The target was the VRR-NUC domain-containing protein from Staphylococcus.

Target sequence: MASESKTITKIDKNLKKDGRFYTNIHGSGMANKNGVFDYVTLDANGLFLGIEAKSSRGKVYPNQLRRCREIIEKGGRAVIAYPEAFDISAIDSHKVPKYNYIDEDTKLPKETLEIVLKGGETYGE

Starting minibinder sequence: MIKIQIKFQVKFAKYVLKKSKLKDDPEFVAAVKEALEILEEAEKKGDYKKAVKELKKLMKKYPDIFKEAAKRKGSPEHKFKIQLEFIIKQLE

The predicted pose of the binder on its target:
Amino acid sequence: MASESKTITKIDKNLKKDGRFYTNIHGSGMANKNGVFDYVTLDANGLFLGIEAKSSRGKVYPNQLRRCREIIEKGGRAVIAYPEAFDISAIDSHKVPKYNYIDEDTKLPKETLEIVLKGGETYGE
Amino acid sequence: MIKIQIKFQVKFAKYVLKKSKLKDDPEFVAAVKEALEILEEAEKKGDYKKAVKELKKLMKKYPDIFKEAAKRKGSPEHKFKIQLEFIIKQLE
């Protein structure tokens, strides 16, 4: 079992190793716990990418999925990240498992996955 | 969520001024600094309709810069162009 702190450390290390411009919001008192992403960054093509970090048993909440939908509707990307498998290059290559957003259904697999909309398109497909 | 996106875009514009291979091109620097001013005012005053109008005008004012940025896939300047288009869509 891995804490959310472990997931945050893995994301930060991976993004720094890549050289990716990003902002860590998780430690911010202004944005914490209001359903915003823990990280905001850009994918390799410059699309806005929000990343929500979860502990290995962490639940996804409806407001978090709504934030994902809002970004995706405007052409951004949203990823829910768990400790075991965060890799920004897999995100860039669209190789992360995809979860279709279904009416705020929060019964997602507890694994790193990208949220997509029904009939939504991802770059590289 | 919009406030977070604008704060991110302000930080990214500053990053672009440091990291772009066009950082020594006065026209590119002018374009990025104008975008930064528009975004910072939107952050402070919350007048997003004004910001959209000004960002659209900005992209038309510097067509050669944004055309060159579009050729440079993966670069900070290309990503900057994509992000201006994204924030316009978010604020409309």

All structures and binding outcomes described here were predicted by computer rather than measured.

## Candidate 1: positions 8 and 86

The Phe8→Met + Phe86→Glu variant was predicted to bind far less avidly than the running best, at this point the starting design. It yielded no reliable bound structure. In the binder's first helix, Phe8 had rested on target Phe21, Val40, Thr41, Leu42 and Phe48, while Phe86, in its fifth helix, had covered target Phe48, Ile71, Lys74 and Gly75. Removing both rings, and putting a charge on a largely hydrophobic surface, probably cost too much packing.

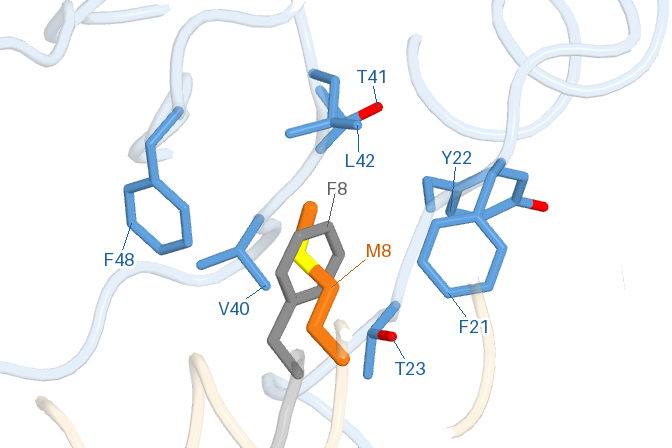
Phe8→Met near target Phe21, Val40, Leu42 and Phe48, with the old side chain gray, the new one orange and target residues blue. In every panel, a dashed line is a polar contact in that particular model; the description keeps to bonds found in a majority of the models.

## Candidate 2: positions 79 and 90

When introduced into the binder, Lys79→Met + Gln90→Met was predicted to improve binding, and this became the running best. Both positions lay in the fifth helix. Met79 kept the contacts with target Leu42, Ala44 and Gly46 without placing a positive charge near target Arg20. Met90 still touched target Lys74 and also reached target Ile71, a natural partner for a nonpolar side chain. Either substitution could have supplied the gain.

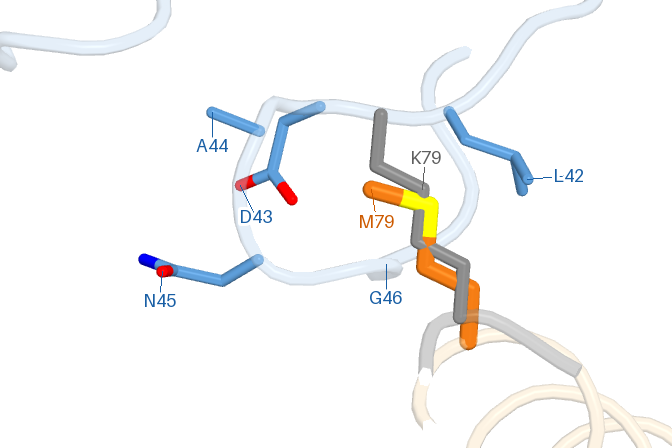
Lys79→Met beside target Leu42, Ala44 and Gly46.

## Candidate 3: positions 82 and 89

The Ile82→Met + Lys89→Val variant's predicted affinity sank below the running best. Met82 settled against target Asn45, Gly46 and Leu47, which Ile82 had only grazed, and Val89 kept the contact with target Lys74. However, binder Phe86 lost target Gly75. Valine favors helices less than lysine does and may have disturbed this end of the binder, though the contacts gave no clear explanation.

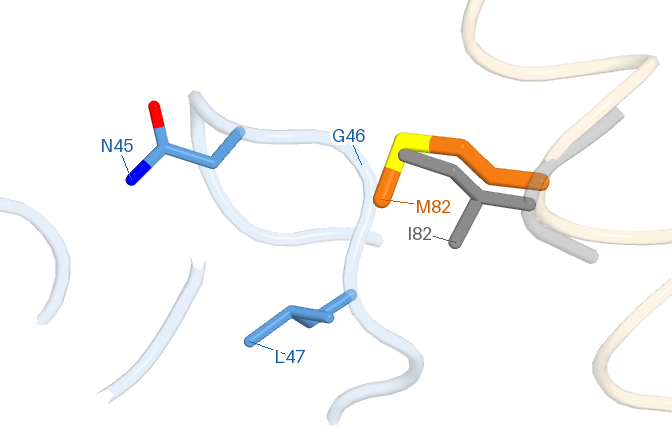
Ile82→Met beside target Asn45, Gly46 and Leu47.

## Candidate 4: positions 12 and 86

What Phe12→Met + Phe86→Val did to predicted binding was weaken it greatly, leaving no credible complex. Binder Phe12, one helical turn beyond Phe8, had lain against target Phe21 and Leu42. Both replacements were hydrophobic, so that property alone seemed insufficient. Valine in particular was probably too short to span the surface from target Phe48 to Lys74.

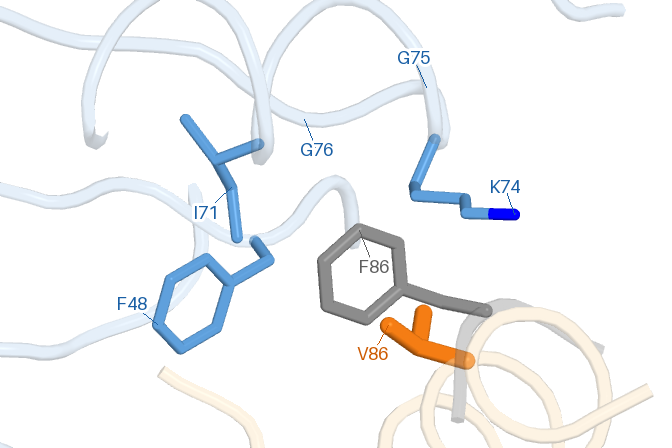
Phe86→Val near target Phe48, Ile71, Lys74 and Gly75.

## Candidate 5: positions 12 and 83

With Phe12→Ser + Gln83→Lys, the modelled complex seemed far more loosely bound, and its arrangement was uncertain. Small, polar serine could offer little to target Phe21 and Leu42. Binder Gln83 had packed against target Leu42 and hydrogen-bonded to the backbone of target Gly46. Lysine can donate such a bond too, but burying its charge there may have been costly.

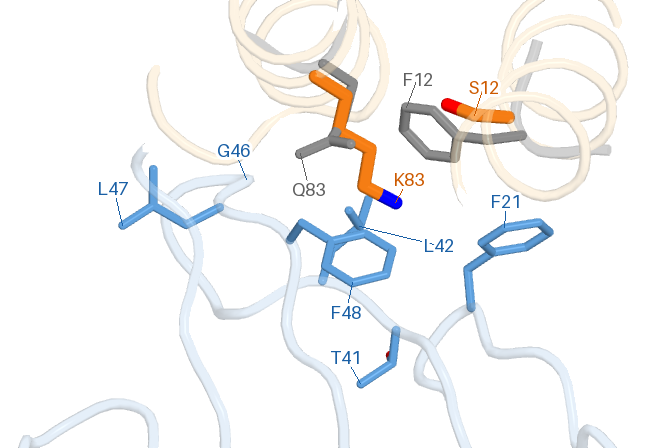
Gln83→Lys + Phe12→Ser, overlaid on the earlier design's pose, near target Phe21, Leu42, Gly46 and Phe48.

## Candidate 6: positions 82 and 83

The Ile82→Met + Gln83→Glu variant was expected to bind much less avidly than the running best. No dependable bound structure emerged. Met82 had been compatible with a bound structure in candidate 3, so suspicion fell on Glu83. Glutamate has nearly the shape of glutamine, but it is charged and cannot donate a hydrogen bond to a backbone carbonyl such as that of target Gly46.

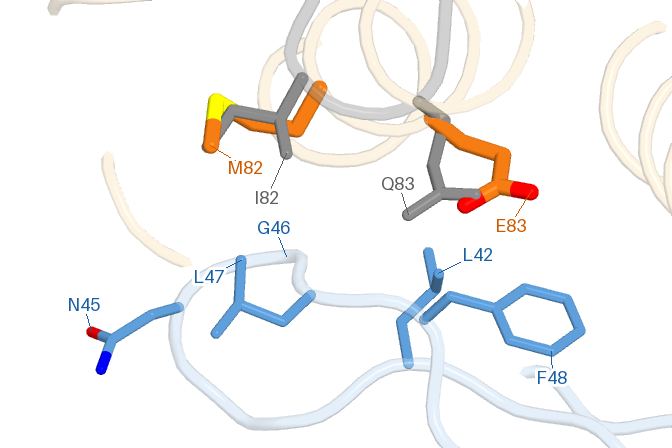
Gln83→Glu + Ile82→Met near target Leu42, Gly46, Leu47 and Phe48.

## Candidate 7: positions 1, 12 and 89

Introducing Met1→Phe + Phe12→Ile + Lys89→Arg severely impaired predicted binding. At the binder's N-terminus, Phe1 touched target Val36, Phe37, Arg67 and Ile71, just as methionine had. Ile12 kept target Phe21 and Leu42, and Arg89 added a hydrogen bond to the backbone of target Lys74. These contacts did not account for the loss, although touching the same neighbors need not mean fitting them equally well.

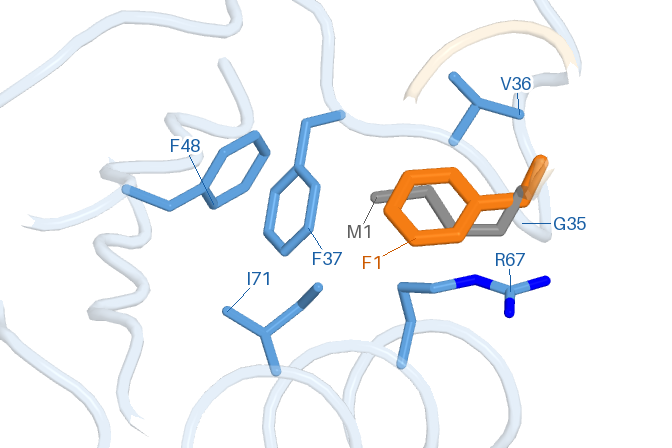
Met1→Phe among target Val36, Phe37, Arg67 and Ile71.

## Candidate 8: positions 4 and 15

The Ile4→Tyr + Tyr15→Val variant's computed affinity fell far below the running best. In the first helix, Ile4 had touched target Ile25 and Val36, whereas Tyr4 met only the former. Val15 still reached target Phe21, but binder Phe8 lost target Phe48. A bulky ring may have fitted poorly at position 4, or valine may have been a weak replacement for the aromatic pairing at position 15.

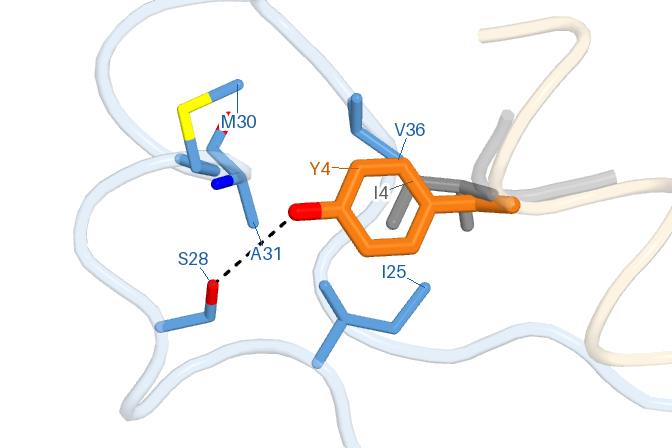
Ile4→Tyr near target Ile25, Met30 and Val36.

## Candidate 9: positions 3, 4 and 59

The predicted effect of Lys3→Glu + Ile4→Leu + Met59→Gln was to strengthen binding, making this the running best. Lys3 had made no lasting contact, but Glu3 packed against target Met30 and formed a salt bridge with target Lys33. Leu4 kept target Ile25 and traded target Val36 for Met30. Binder Met1 also gained a backbone hydrogen bond to target Asn34, and binder Phe86 reached target Gly76. Position 59, in the third helix, stayed out of contact. Complementary charge and better packing near the N-terminus were plausible causes, though no substitution was tested alone.

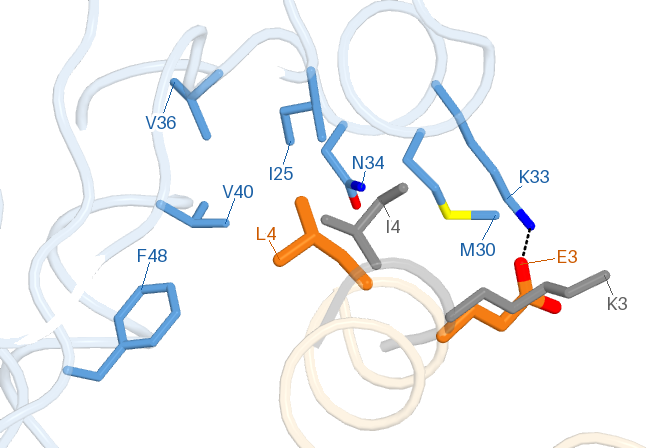
Ile4→Leu + Lys3→Glu near target Ile25, Met30, Lys33 and Asn34.

## Candidate 10: positions 3, 4 and 90

With Glu3→Arg + Leu4→Ile + Met90→Phe, the complex seemed more loosely bound in the prediction. Arg3 lost both target Met30 and the salt bridge, as might be expected of a positive residue near target Lys33. Ile4 regained target Val36, while Phe90 kept target Ile71 but lost target Lys74. The hydrogen bond from binder Met1 to target Asn34 also disappeared. The result was consistent with a preference for an acid at position 3, without isolating it.

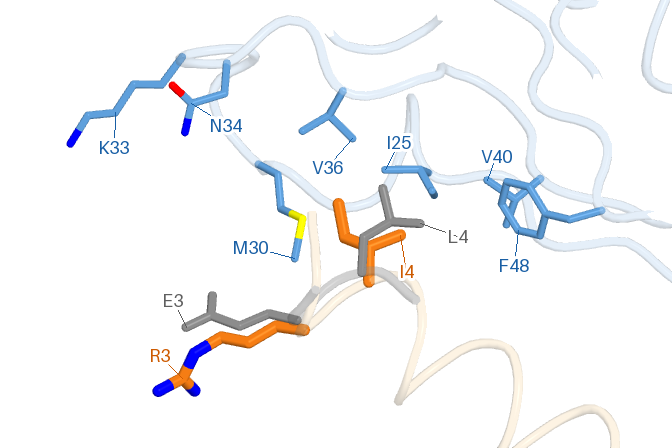
Leu4→Ile + Glu3→Arg near target Ile25, Met30, Lys33 and Val36.

## Candidate 11: positions 8 and 83

The Phe8→Tyr + Gln83→Asp variant was predicted to bind far less avidly than the running best. It could not be placed reliably on the target. Tyrosine brought a hydroxyl into the mostly nonpolar site around target Phe21, Val40 and Phe48, where it may have lacked room or a partner. Aspartate, shorter than glutamine and charged, probably could not preserve the hydrogen bond to target Gly46.

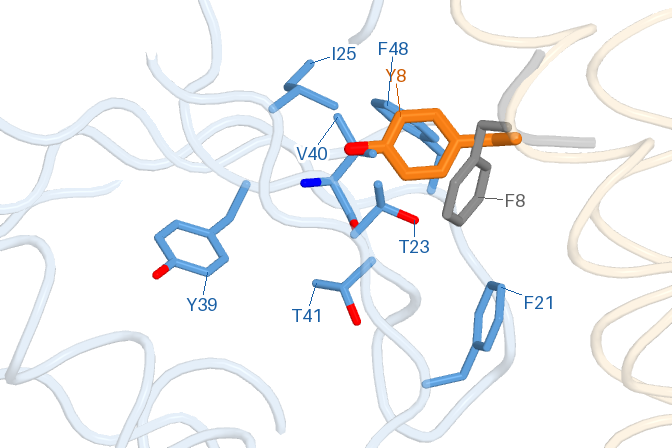
Phe8→Tyr, overlaid on the earlier design's pose, near target Phe21, Thr23, Val40 and Phe48.

## Candidate 12: positions 4 and 86

When placed in the binder, Leu4→Ala + Phe86→Glu sharply impaired computed binding, and no trustworthy complex formed. Alanine likely fell short of target Ile25 and Met30, which leucine had covered. Glu86 had now appeared in two such outcomes, suggesting that the nearby positive charge of target Lys74 could not compensate for losing the ring against target Phe48 and Ile71.

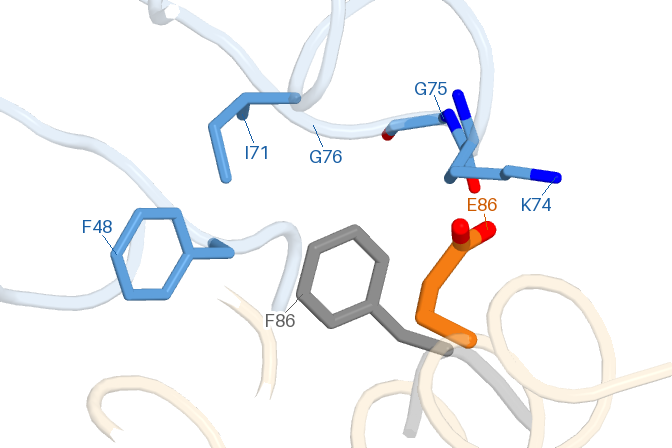
Phe86→Glu, overlaid on the earlier design's pose, near target Phe48, Ile71 and Lys74.

## Candidate 13: positions 5 and 79

The Gln5→Val + Met79→Lys variant's predicted affinity rose above the running best, which it replaced. Val5, in the first helix, kept glutamine's contact with target Phe48 but offered the ring a wholly nonpolar side chain. Binder Leu4 now reached target Phe48 too, and binder Phe8 added target Thr23. Lys79 packed on target Leu42, Ala44 and Gly46 just as methionine had. Its return suggested that Val5 drove this gain, and that Met90 may have mattered more than Met79 in candidate 2.

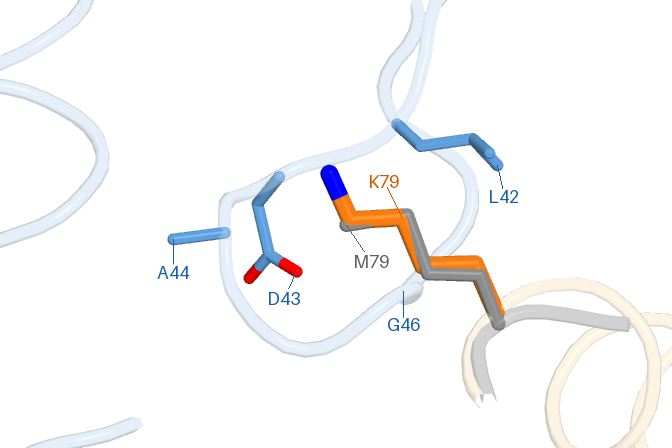
Met79→Lys beside target Leu42, Ala44 and Gly46.

## Candidate 14: positions 4 and 86

What Leu4→Lys + Phe86→Ile did to modelled binding was weaken it drastically, with no convincing bound arrangement. Lysine put a charge where leucine had nestled among target Ile25, Met30 and Phe48. Isoleucine kept position 86 hydrophobic, but probably could not reproduce the broad, flat face that had stretched from target Phe48 to Gly76.

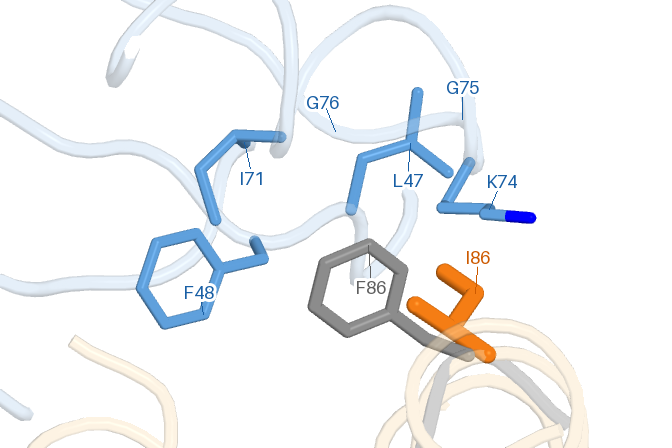
Phe86→Ile, overlaid on the earlier design's pose, near target Phe48, Ile71, Lys74 and Gly76.

## Candidate 15: positions 30 and 89

With Ala30→Lys + Lys89→Arg, the predicted complex seemed about as tightly bound, and the running best was retained. Binder position 30, in the second helix, made no lasting target contact in either form. Arg89 kept its packing on target Lys74, hydrogen-bonded to that residue's backbone and reached target Tyr123, with no evident benefit. Its apparent harmlessness pointed to Phe1 or Ile12 as the problem in candidate 7.

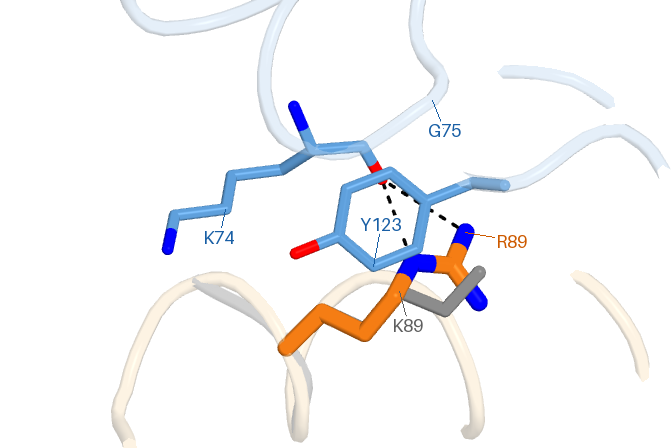
Lys89→Arg near target Lys74, Gly75 and Tyr123.

## Candidate 16: positions 15 and 86

The Tyr15→Lys + Phe86→Leu variant was expected to bind far less avidly than the running best. Lys15 still touched target Phe21. Leu86 held target Phe48 and Gly75 but lost target Ile71, Lys74 and Gly76, illustrating how much less surface it covered. Binder Met1 also lost target Asn34, and the salt bridge from binder Glu3 to target Lys33 broke, so the disturbance apparently spread across the interface.

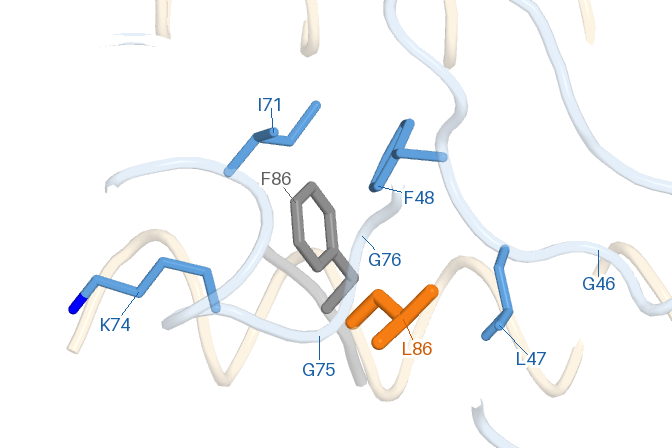
Phe86→Leu near target Phe48, Ile71, Lys74 and Gly75.

## Candidate 17: positions 83 and 89

Introducing Gln83→His + Lys89→Arg had no appreciable effect on predicted binding, and the running best stood. Arg89 made the same contacts as in candidate 15. His83 packed on target Leu42 and Phe48 but lacked the hydrogen bond to target Gly46. That bond therefore seemed dispensable, and the earlier losses with lysine, glutamate and aspartate may have owed more to charge, since histidine is mostly neutral.

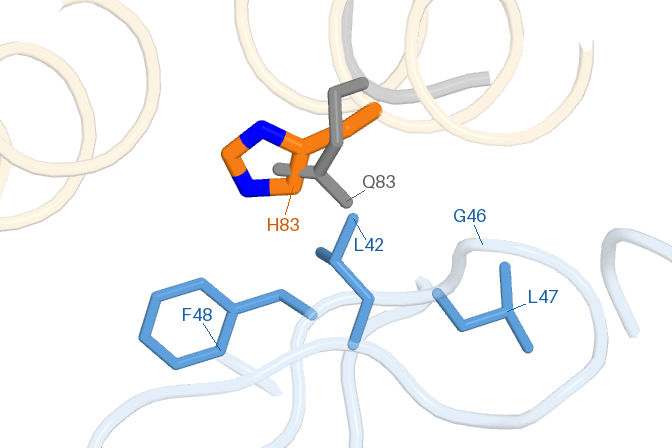
Gln83→His near target Leu42, Gly46 and Phe48.

## What the predictions favor

The best design overall was candidate 13, which carried Lys3→Glu + Ile4→Leu + Gln5→Val + Met59→Gln + Gln90→Met relative to the start. It was predicted to bind far better than the starting design, through a confidently modelled interface.

Final sequence: MIELVIKFQVKFAKYVLKKSKLKDDPEFVAAVKEALEILEEAEKKGDYKKAVKELKKLQKKYPDIFKEAAKRKGSPEHKFKIQLEFIIKMLE

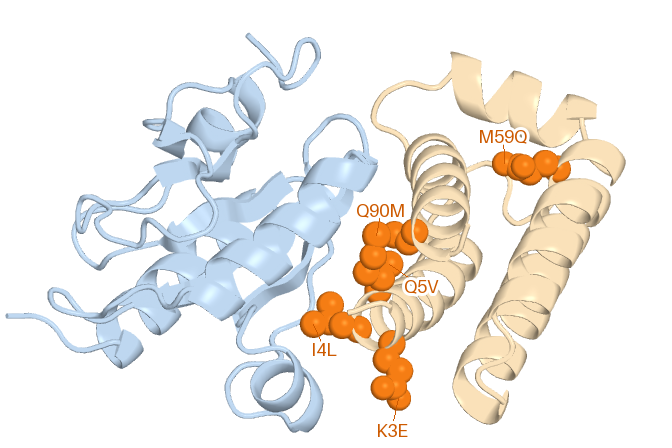
The whole final complex, with the target pale blue, the binder pale orange and side chains differing from the start as orange spheres.

The predictions favored a binder whose first and fifth helices covered the hydrophobic surface around target Phe21, Leu42, Phe48 and Ile71. Phenylalanines at binder positions 8, 12 and 86 appeared to carry the interface, supported by Tyr15. Every candidate that replaced one of these four fared much worse, though always alongside other substitutions.

Around that core, the predictions favored flexible methionines at binder positions 1 and 90 against target Ile71, medium-sized aliphatic side chains at 4 and 5 against target Phe48, and an acid at 3 facing target Lys33. Position 83 suited a neutral polar residue, glutamine or histidine. Position 79 accepted lysine or methionine, and 89 accepted lysine or arginine.

The changes to avoid were losing the aromatic rings, introducing charge at binder positions 4, 83 or 86, and making position 4 much smaller or bulkier. Extra contacts at the edge of the interface did not reliably improve predicted binding.